# Reading a minibinder interface on a MOSC domain protein

The binder covered a mixed surface on a MOSC domain-containing protein from Nitrospirota: a stretch rich in arginine and lysine, a group of acidic side chains, and a patch of methionine, tyrosine and proline. It was a minibinder of 80 residues with three helices.

Target sequence: MKKQKKETGRVVAVCRSPTAGLLKQPEDRILIGRYGVEGDAHAGPKRRSRRTGLVKRNDRQISVVAKEVIDDLQRRFGIAIPHGGFGENILVEGIGDLSNLSEGDQLSFESGVVVEVTEQNEPCANLNVWHKRVLYEVMGKRGIVGVVKKGGTLRPGDAVAIKIGRSRRRSP

Starting binder: MTKKEKYLKMKKKLRKLIKILRKLRDKAEETDDEDDSKAKRKFKRFVVKLLIRVKNKFGLEEFKEVLAMYYADGYYMDYF

A model of the two together, with the target as the first chain:
Amino acid sequence: MKKQKKETGRVVAVCRSPTAGLLKQPEDRILIGRYGVEGDAHAGPKRRSRRTGLVKRNDRQISVVAKEVIDDLQRRFGIAIPHGGFGENILVEGIGDLSNLSEGDQLSFESGVVVEVTEQNEPCANLNVWHKRVLYEVMGKRGIVGVVKKGGTLRPGDAVAIKIGRSRRRSP
Amino acid sequence: MTKKEKYLKMKKKLRKLIKILRKLRDKAEETDDEDDSKAKRKFKRFVVKLLIRVKNKFGLEEFKEVLAMYYADGYYMDYF
Repeated sequence: MKKQKKETGRVVAVCRSPTAGLLKQPEDRILIGRYGVEGDAHAGPKRRSRRTGLVKRNDRQISVVAKEVIDDLQRRFGIAIPHGGFGENILVEGIGDLSNLSEGDQLSFESGVVVEVTEQNEPCANLNVWHKRVLYEVMGKRGIVGVVKKGGTLRPGDAVAIKIGRSRRRSP
Repeated sequence: MTKKEKYLKMKKKLRKLIKILRKLRDKAEETDDEDDSKAKRKFKRFVVKLLIRVKNKFGLEEFKEVLAMYYADGYYMDYF
């Protein structure tokens, strides 16, 4: 089947981990609750800042990575990066490398799940466990984080689309 | 002017700018205010765009130097 246009893609993998760390484990499904993936270490209404120790509103409930970025690294460096290897909850393909997403844009899944983007994900030197150049190569396209707007169950194979936020929308 | 000379000129200006940006980042991280959180995200976006420009114009060594100016305290080393 040919790759979908930027508007519609697919979930390749869904992942979670009950403990903090880089790796998440692929699952046959995940439950998107009110504040993130149920059973995932990063779910919850609050998060603790690593720098300051302050407890803050959790604006990083869901992480999403583009398979296109992973595939490029694997091909260019001859390496294998398992699903969940970038710490993502959701691995997607067919909607580009996610580098054009900004705060307020949304990912809308066929299951009814909606994730609203809060920011491009932070640079993380831990990504260099896969190869010493990974952080350099993925700067600006490392993925996005966001908050849950509508929950539900998410599975590999589910369709996904980008919905540009109202403040950024232009008529085609 | 050589590429290296252009970078060294830019580096002088960047040191001052990034020192300011680090102070603003650190101040914004001391609160749980929504306006401060938005400001922090804006600073981060600006730094990422700057890093991408350095990467594209100069290369890996210059990228690493600028990255270290902003994230010197291990900020990027502590992520998941």

All structures and outcomes here came from computed predictions of the interface, not from measurements. A script chose the substitutions, and each candidate was built from and compared with the working design, meaning the best one up to that point.

## 1. L51K

Binder L51, in helix 2, rested against target M139. With lysine there, the modelled interface deteriorated, and the binder could not be placed reliably. A charged side chain was probably a poor partner for the nonpolar methionine. The starting sequence remained the working design.

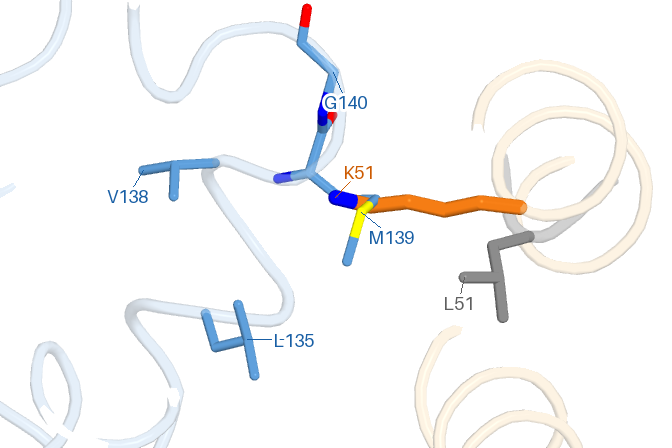
L51K overlaid on the earlier pose, with the old side chain in gray, the new one in orange, and target L135, V138, M139 and G140 in blue. Only one of the repeated predictions is pictured each time, with dashes for its possible hydrogen bonds; the text counts only contacts that most of the models share.

## 2. R45H

Binder R45, also in helix 2, only grazed target E103. The candidate came out about level in the prediction and was not kept. Histidine found no lasting partner, while binder D32 gained a salt bridge to target K46. The arginine seemed to have contributed little.

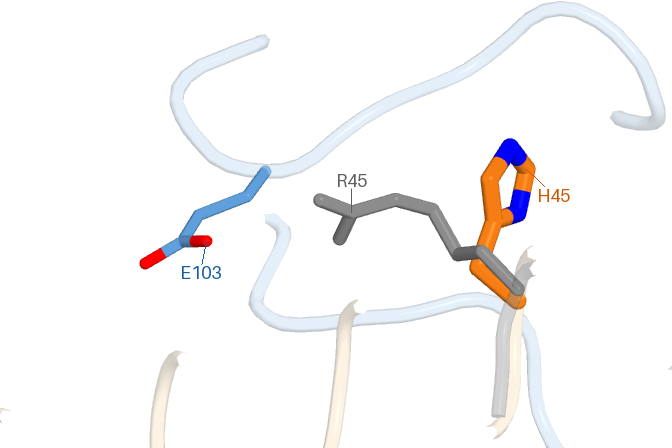
R45H shown with target E103.

## 3. E29Y and Y71M

In helix 1, binder E29 brushed target R51, T52, L54 and K56; in helix 3, Y71 lay against target P123. This pair was predicted to bind worse and was dropped. No dependable pose emerged. Losing an acid beside basic residues or a ring beside the proline could each have hurt, but the effects were not separated.

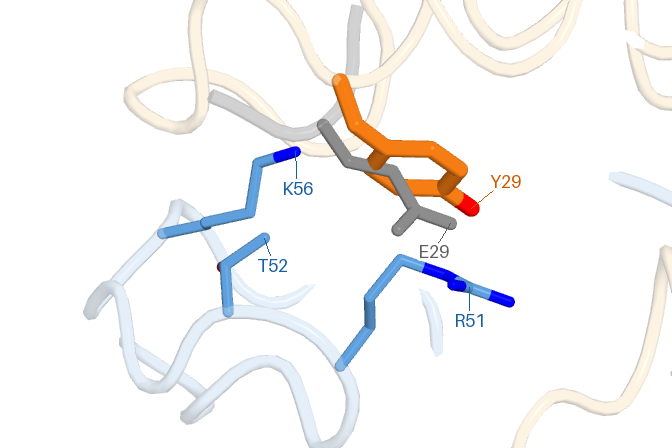
E29Y superimposed on the earlier pose, with target R51, T52 and K56.

## 4. E29D and F80Y

Binder E29 was in loose contact with the target's basic stretch, and the C-terminal F80 sat against target G21. The modelled interface improved greatly, and both substitutions entered the working design.

D29 formed salt bridges with target R51 and K56, suggesting that the shorter side chain positioned its charge better. Y80 nestled among target K24, H42, R60, I62, S63 and V145, hydrogen bonding to N89 and to the backbone of Q61 and S63. A ring with a hydroxyl plausibly suited this partly polar site, although neither substitution could be credited alone.

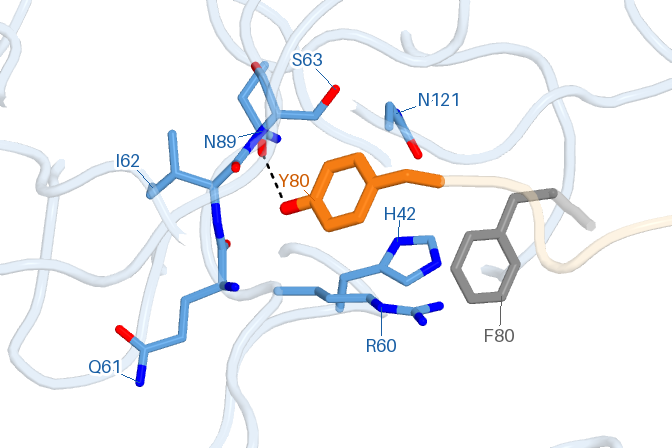
F80Y with the old binder laid onto the new pose, among target H42, R60, Q61, I62, S63, N89 and N121.

## 5. Y80N

Binder Y80 supplied both packing and hydrogen bonds around target H42 and S63. Asparagine came out far behind in the prediction, so tyrosine stayed.

N80 still touched target H42 and hydrogen bonded to K24, S63, N89 and nearby backbone. Elsewhere, binder D29 lost its salt bridge to target K56, and binder K55 rearranged its contacts with target Y136 and E137. Hydrogen bonds apparently could not replace the ring's bulk, though those distant shifts may also have mattered.

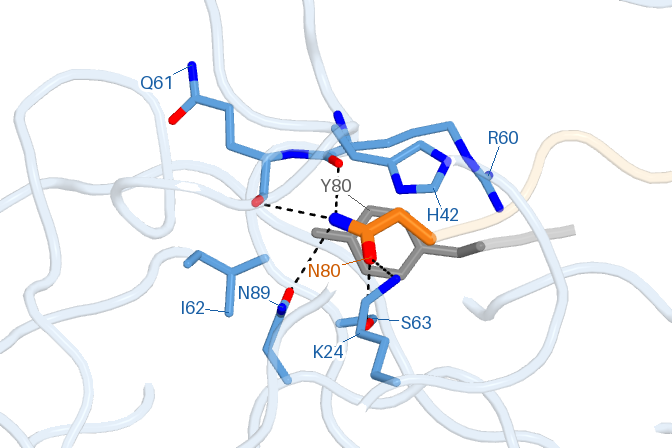
Y80N with target K24, H42, R60, Q61, I62, S63 and N89.

## 6. L67P and D73Y

Binder L67, in helix 3, lightly touched target L135 and M139, while the binder's loop residue D73 had no consistent partner. Predicted binding was much worse, and the pair was discarded. The complex had no well-defined arrangement. Proline was the likelier culprit because it interrupts a helix's backbone hydrogen bonding, but D73Y could not be cleared.

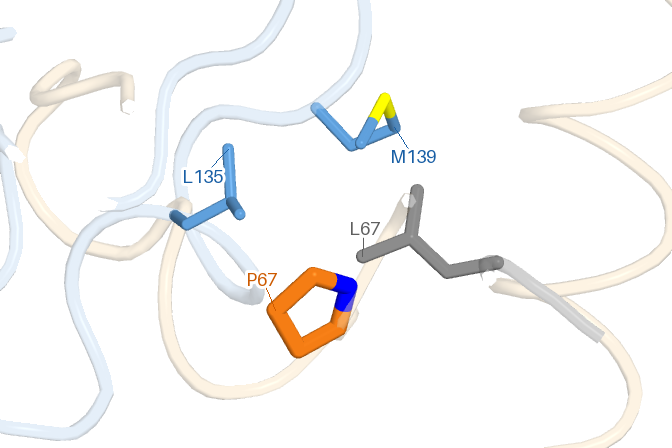
L67P placed on the earlier pose beside target L135 and M139.

## 7. L51K

This substitution recurred in a working design that now carried D29 and Y80, with binder L51 still against target M139. The modelled interface deteriorated sharply, and leucine was retained. Again there was no trustworthy pose, which suggested that better contacts elsewhere could not offset a charge at this hydrophobic patch.

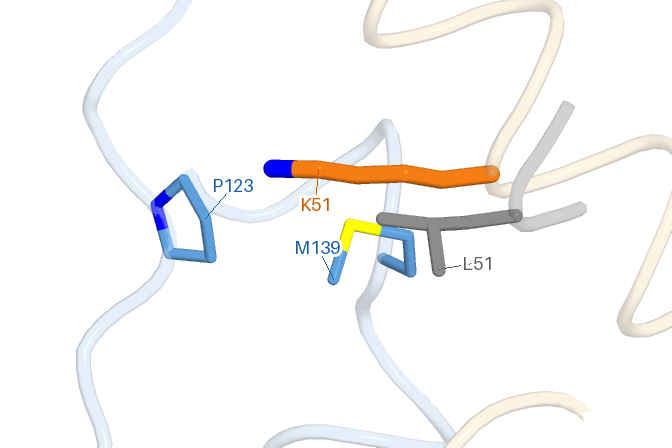
L51K overlaid on the earlier pose, with target P123 and M139.

## 8. A28W and Y76L

Binder A28, in helix 1, made glancing contact with target K56, as did Y76, in the binder's tail, with target R50. The candidate fell far behind in the prediction and was set aside. Its placement was uncertain, and the faint original contacts did not explain so large a loss. Crowding by tryptophan was one possibility.

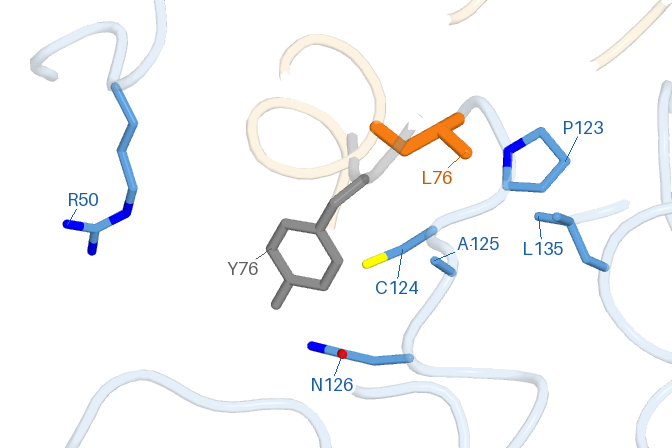
Y76L with target R50, P123, C124, A125, N126 and L135.

## 9. L60Y

Binder L60, in helix 3, leaned on target Y136. The tyrosine variant was predicted to bind better and became the working design.

Y60 kept that contact, extended to target R133, and hydrogen bonded to the backbone of target K132. Binder M77 lost its contact with target E122. The likely advantage was a longer aromatic side chain that covered more of the target helix and ended in a polar group.

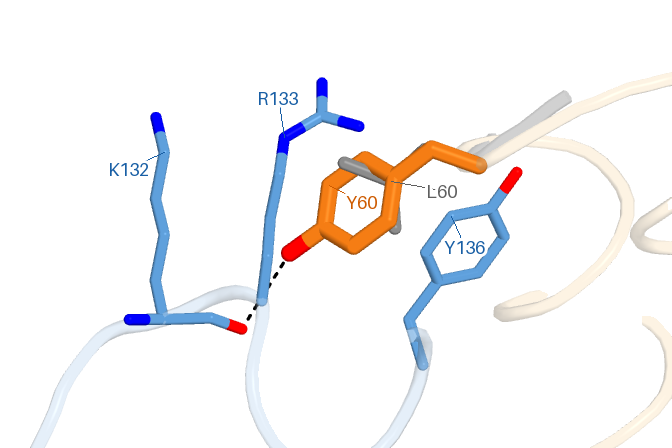
L60Y beside target K132, R133 and Y136.

## 10. D29W, T31K and K55V

Binder D29 paired with target R51 and K56 and contacted T52, while the backbone of binder T31 hydrogen bonded to target K56. In helix 2, K55 lay along target Y136 and bonded to the backbone of Y136 and E137.

The modelled interface deteriorated badly, and none of these substitutions was kept. No convincing pose remained. Tryptophan could not supply aspartate's charge, nor valine lysine's reach and amino group, so separate anchors may have failed together.

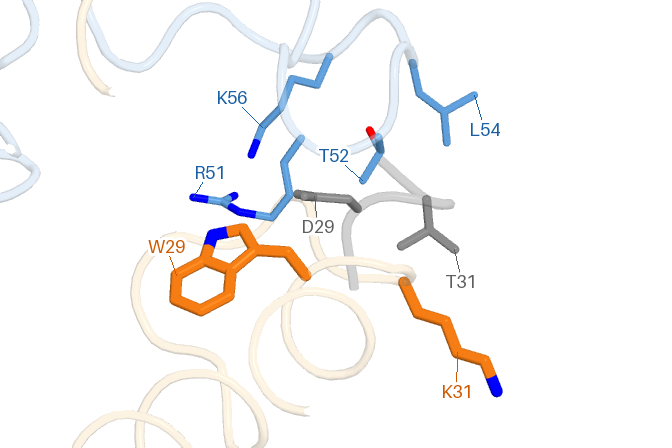
D29W and T31K with target R51, T52, L54 and K56.

## 11. R45H

By this stage, binder R45 had no persistent contact with the target. Histidine left predicted binding essentially unchanged and was not adopted. It found no partner either. Contacts shifted elsewhere, with binder D29 and Y75 replacing R25 in packing against target R51, for no apparent net benefit.

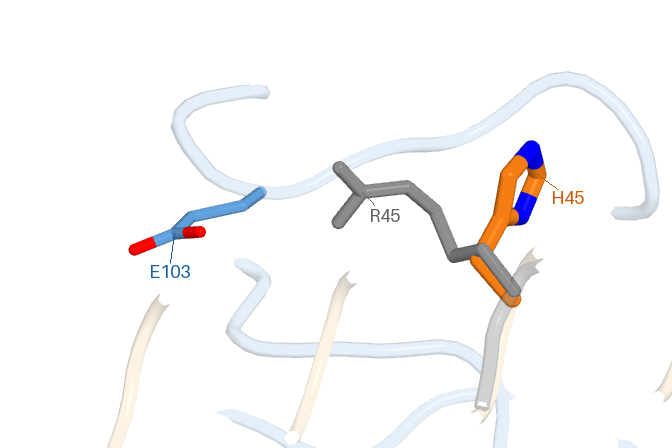
R45H and target E103.

## 12. R22N

Binder R22, in helix 1, had no stable partner on the target. This candidate came out ahead in the prediction, and N22 was carried forward.

Asparagine settled against target R51. Binder R25 gained a salt bridge to target E122, binder D29 gained hydrogen bonds to target S49 and T52, and binder K40 no longer sat near target R47, K56 and R60. Removing a positive charge may have let helix 1 fit the basic stretch more comfortably.

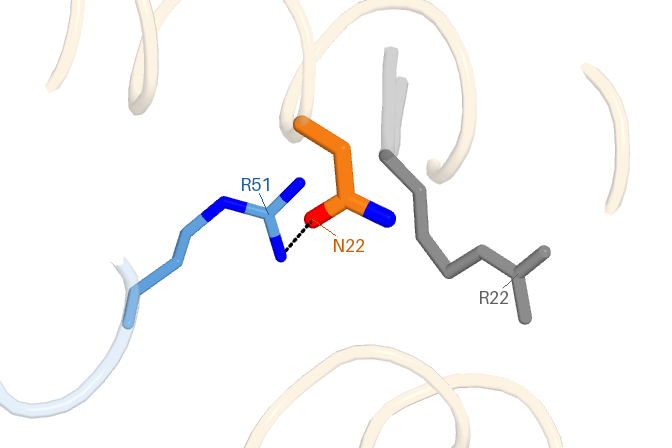
R22N beside target R51.

## 13. D26E

Binder D26, a turn farther along helix 1, formed a salt bridge with target R51. The prediction was about even, so the working design kept aspartate. Glutamate only skimmed target R51 and T52. That particular salt bridge therefore seemed dispensable, at least while a negative charge remained nearby.

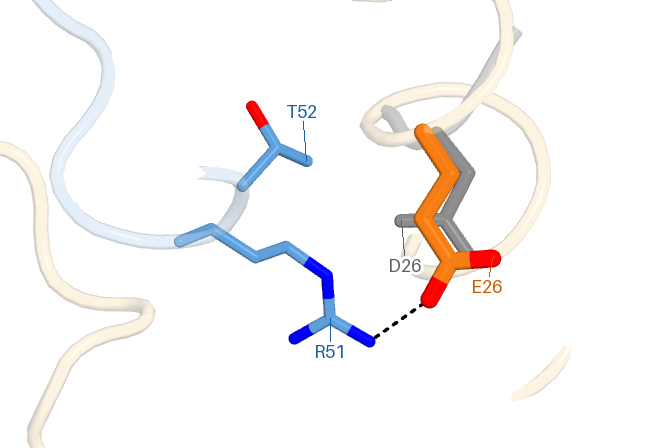
D26E with target R51 and T52.

## 14. V48L, L51K and K55F

All of these lay in binder helix 2. V48 pressed on target M139, which L51 now touched only lightly, and K55 grazed target Y136 and E137. The combination was predicted to bind far worse and was rejected. It yielded no reliable pose. L51K was an obvious suspect given its earlier results, but this candidate could not apportion the damage.

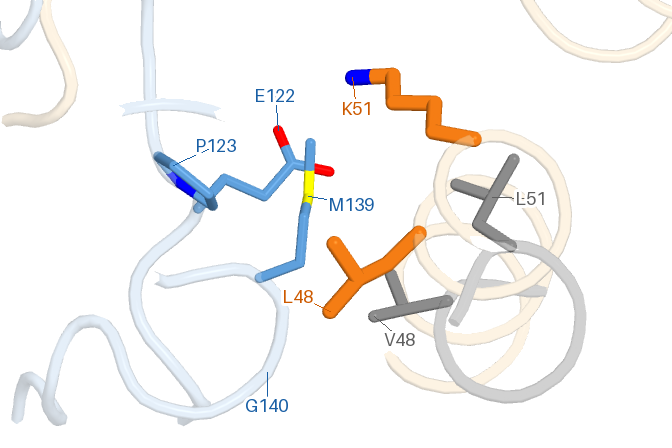
V48L and L51K with target E122, P123, M139 and G140.

## 15. D29G

Binder D29 hydrogen bonded to target S49 and T52 and formed a salt bridge with K56. With glycine, the modelled interface deteriorated, so aspartate stayed.

G29 offered only backbone hydrogen bonding to target K56. Binder N22 also lost target R51, and binder R25 and K40 lost their salt bridges to target E122 and E119, respectively. The carboxylate probably helped align this region, and glycine may also have loosened the helix.

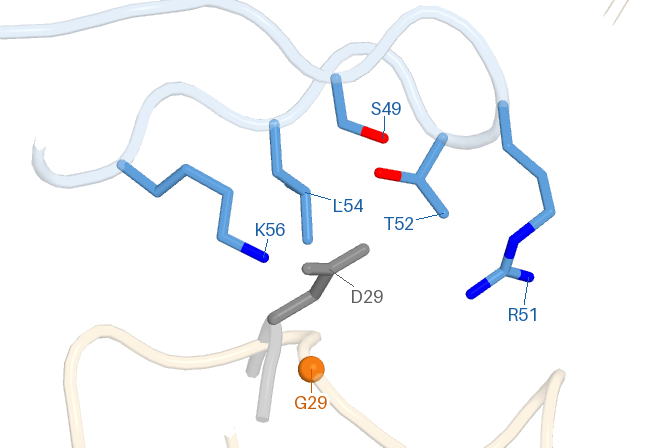
D29G among target S49, R51, T52, L54 and K56.

## 16. R45H, V48L and Y71Q

Binder R45 now touched target S102 and bonded to the backbone of L101, but sat near the like-charged target R168. Binder V48 contacted target M139, and binder Y71 met target L135 while hydrogen bonding to the backbone of P123. Together the substitutions came out ahead in the prediction, and all joined the working design.

L48 reached target P123 as well as M139, Q71 preserved the backbone hydrogen bond, and H45 had no regular contact. Binder D32 gained a salt bridge to target K46, although binder K40 again approached the target's basic residues. Fuller packing by leucine was a plausible explanation, but it was never tested alone.

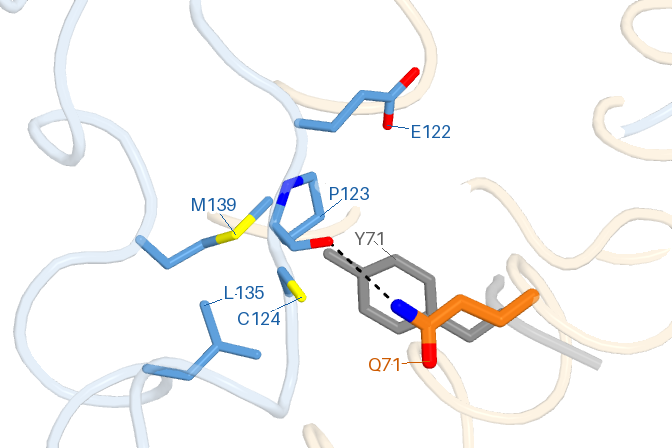
Y71Q with target E122, P123, C124, L135 and M139.

## 17. D32G and K55F

Binder D32, in the loop after helix 1, formed salt bridges with target K46 and R57, lay against K56, and shared backbone hydrogen bonding with R57. Binder K55 engaged target Y136 and E137. Predicted binding became much worse, and the working design stood. The binder had no settled position, possibly because each substitution stripped away a polar anchor.

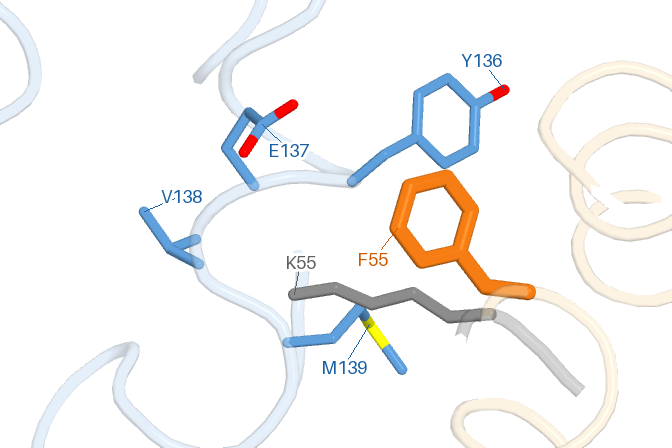
K55F with target Y136, E137, V138 and M139.

## 18. K55F

Binder K55 ran alongside target Y136 and hydrogen bonded to the backbone of Y136 and E137. Phenylalanine alone put the candidate far behind in the prediction, and it was not kept.

Once more, no credible pose was found. A phenyl ring can pack but cannot donate hydrogen bonds to backbone carbonyls, and its shape may also have fitted poorly. K55F could thus have accounted for the loss in candidate 17, leaving the cost of D32G unknown.

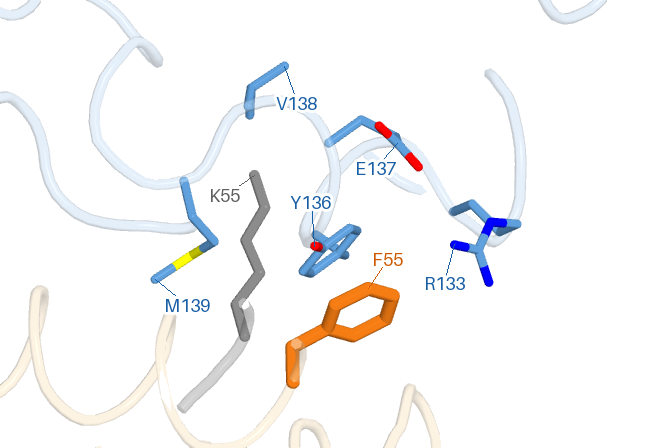
K55F beside target R133, Y136, E137, V138 and M139.

## The resulting design and what the predictions favored

Candidate 16 was the best overall, carrying R22N, E29D, R45H, V48L, L60Y, Y71Q and F80Y. It was predicted to bind far better than the starting binder, and its interface was modelled with confidence.

Final binder: MTKKEKYLKMKKKLRKLIKILNKLRDKADETDDEDDSKAKRKFKHFVLKLLIRVKNKFGYEEFKEVLAMYQADGYYMDYY

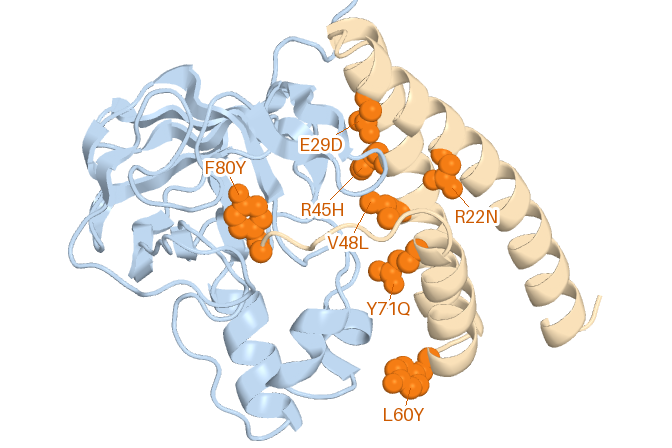
The whole final complex, with the target in pale blue, the binder in pale orange, and side chains that differ from the start as orange spheres.

Facing the target's basic stretch, the predictions favored acidic or neutral binder residues: a short aspartate at 29 for target S49, T52 and K56, and asparagine over arginine at 22. Binder D32 paired with target K46 and R57, while binder R41 and K44 met the target's acidic D59, E103, E119 and E122, though none of these was tested alone. Binder position 26 accepted either acid, and 45 either arginine or histidine.

Around target P123, Y136 and M139, the favored binder surface was hydrophobic, built from L48, L51, I52, F63 and L67. At its rim, binder K55, Y60 and Q71 offered polar tips able to reach the target backbone. Tyrosine was strongly preferred to asparagine at binder position 80, but Y79 rather than Y80 appeared among the final contacts with target H42 and R60, so the tail's placement was less certain.

The clearest things to avoid, according to the predictions, were lysine at binder position 51, phenylalanine at 55, asparagine at 80 and glycine at 29. Proline in helix 3 and bulky aromatics at 28 or 29 were also suspect, but were tried only alongside other substitutions.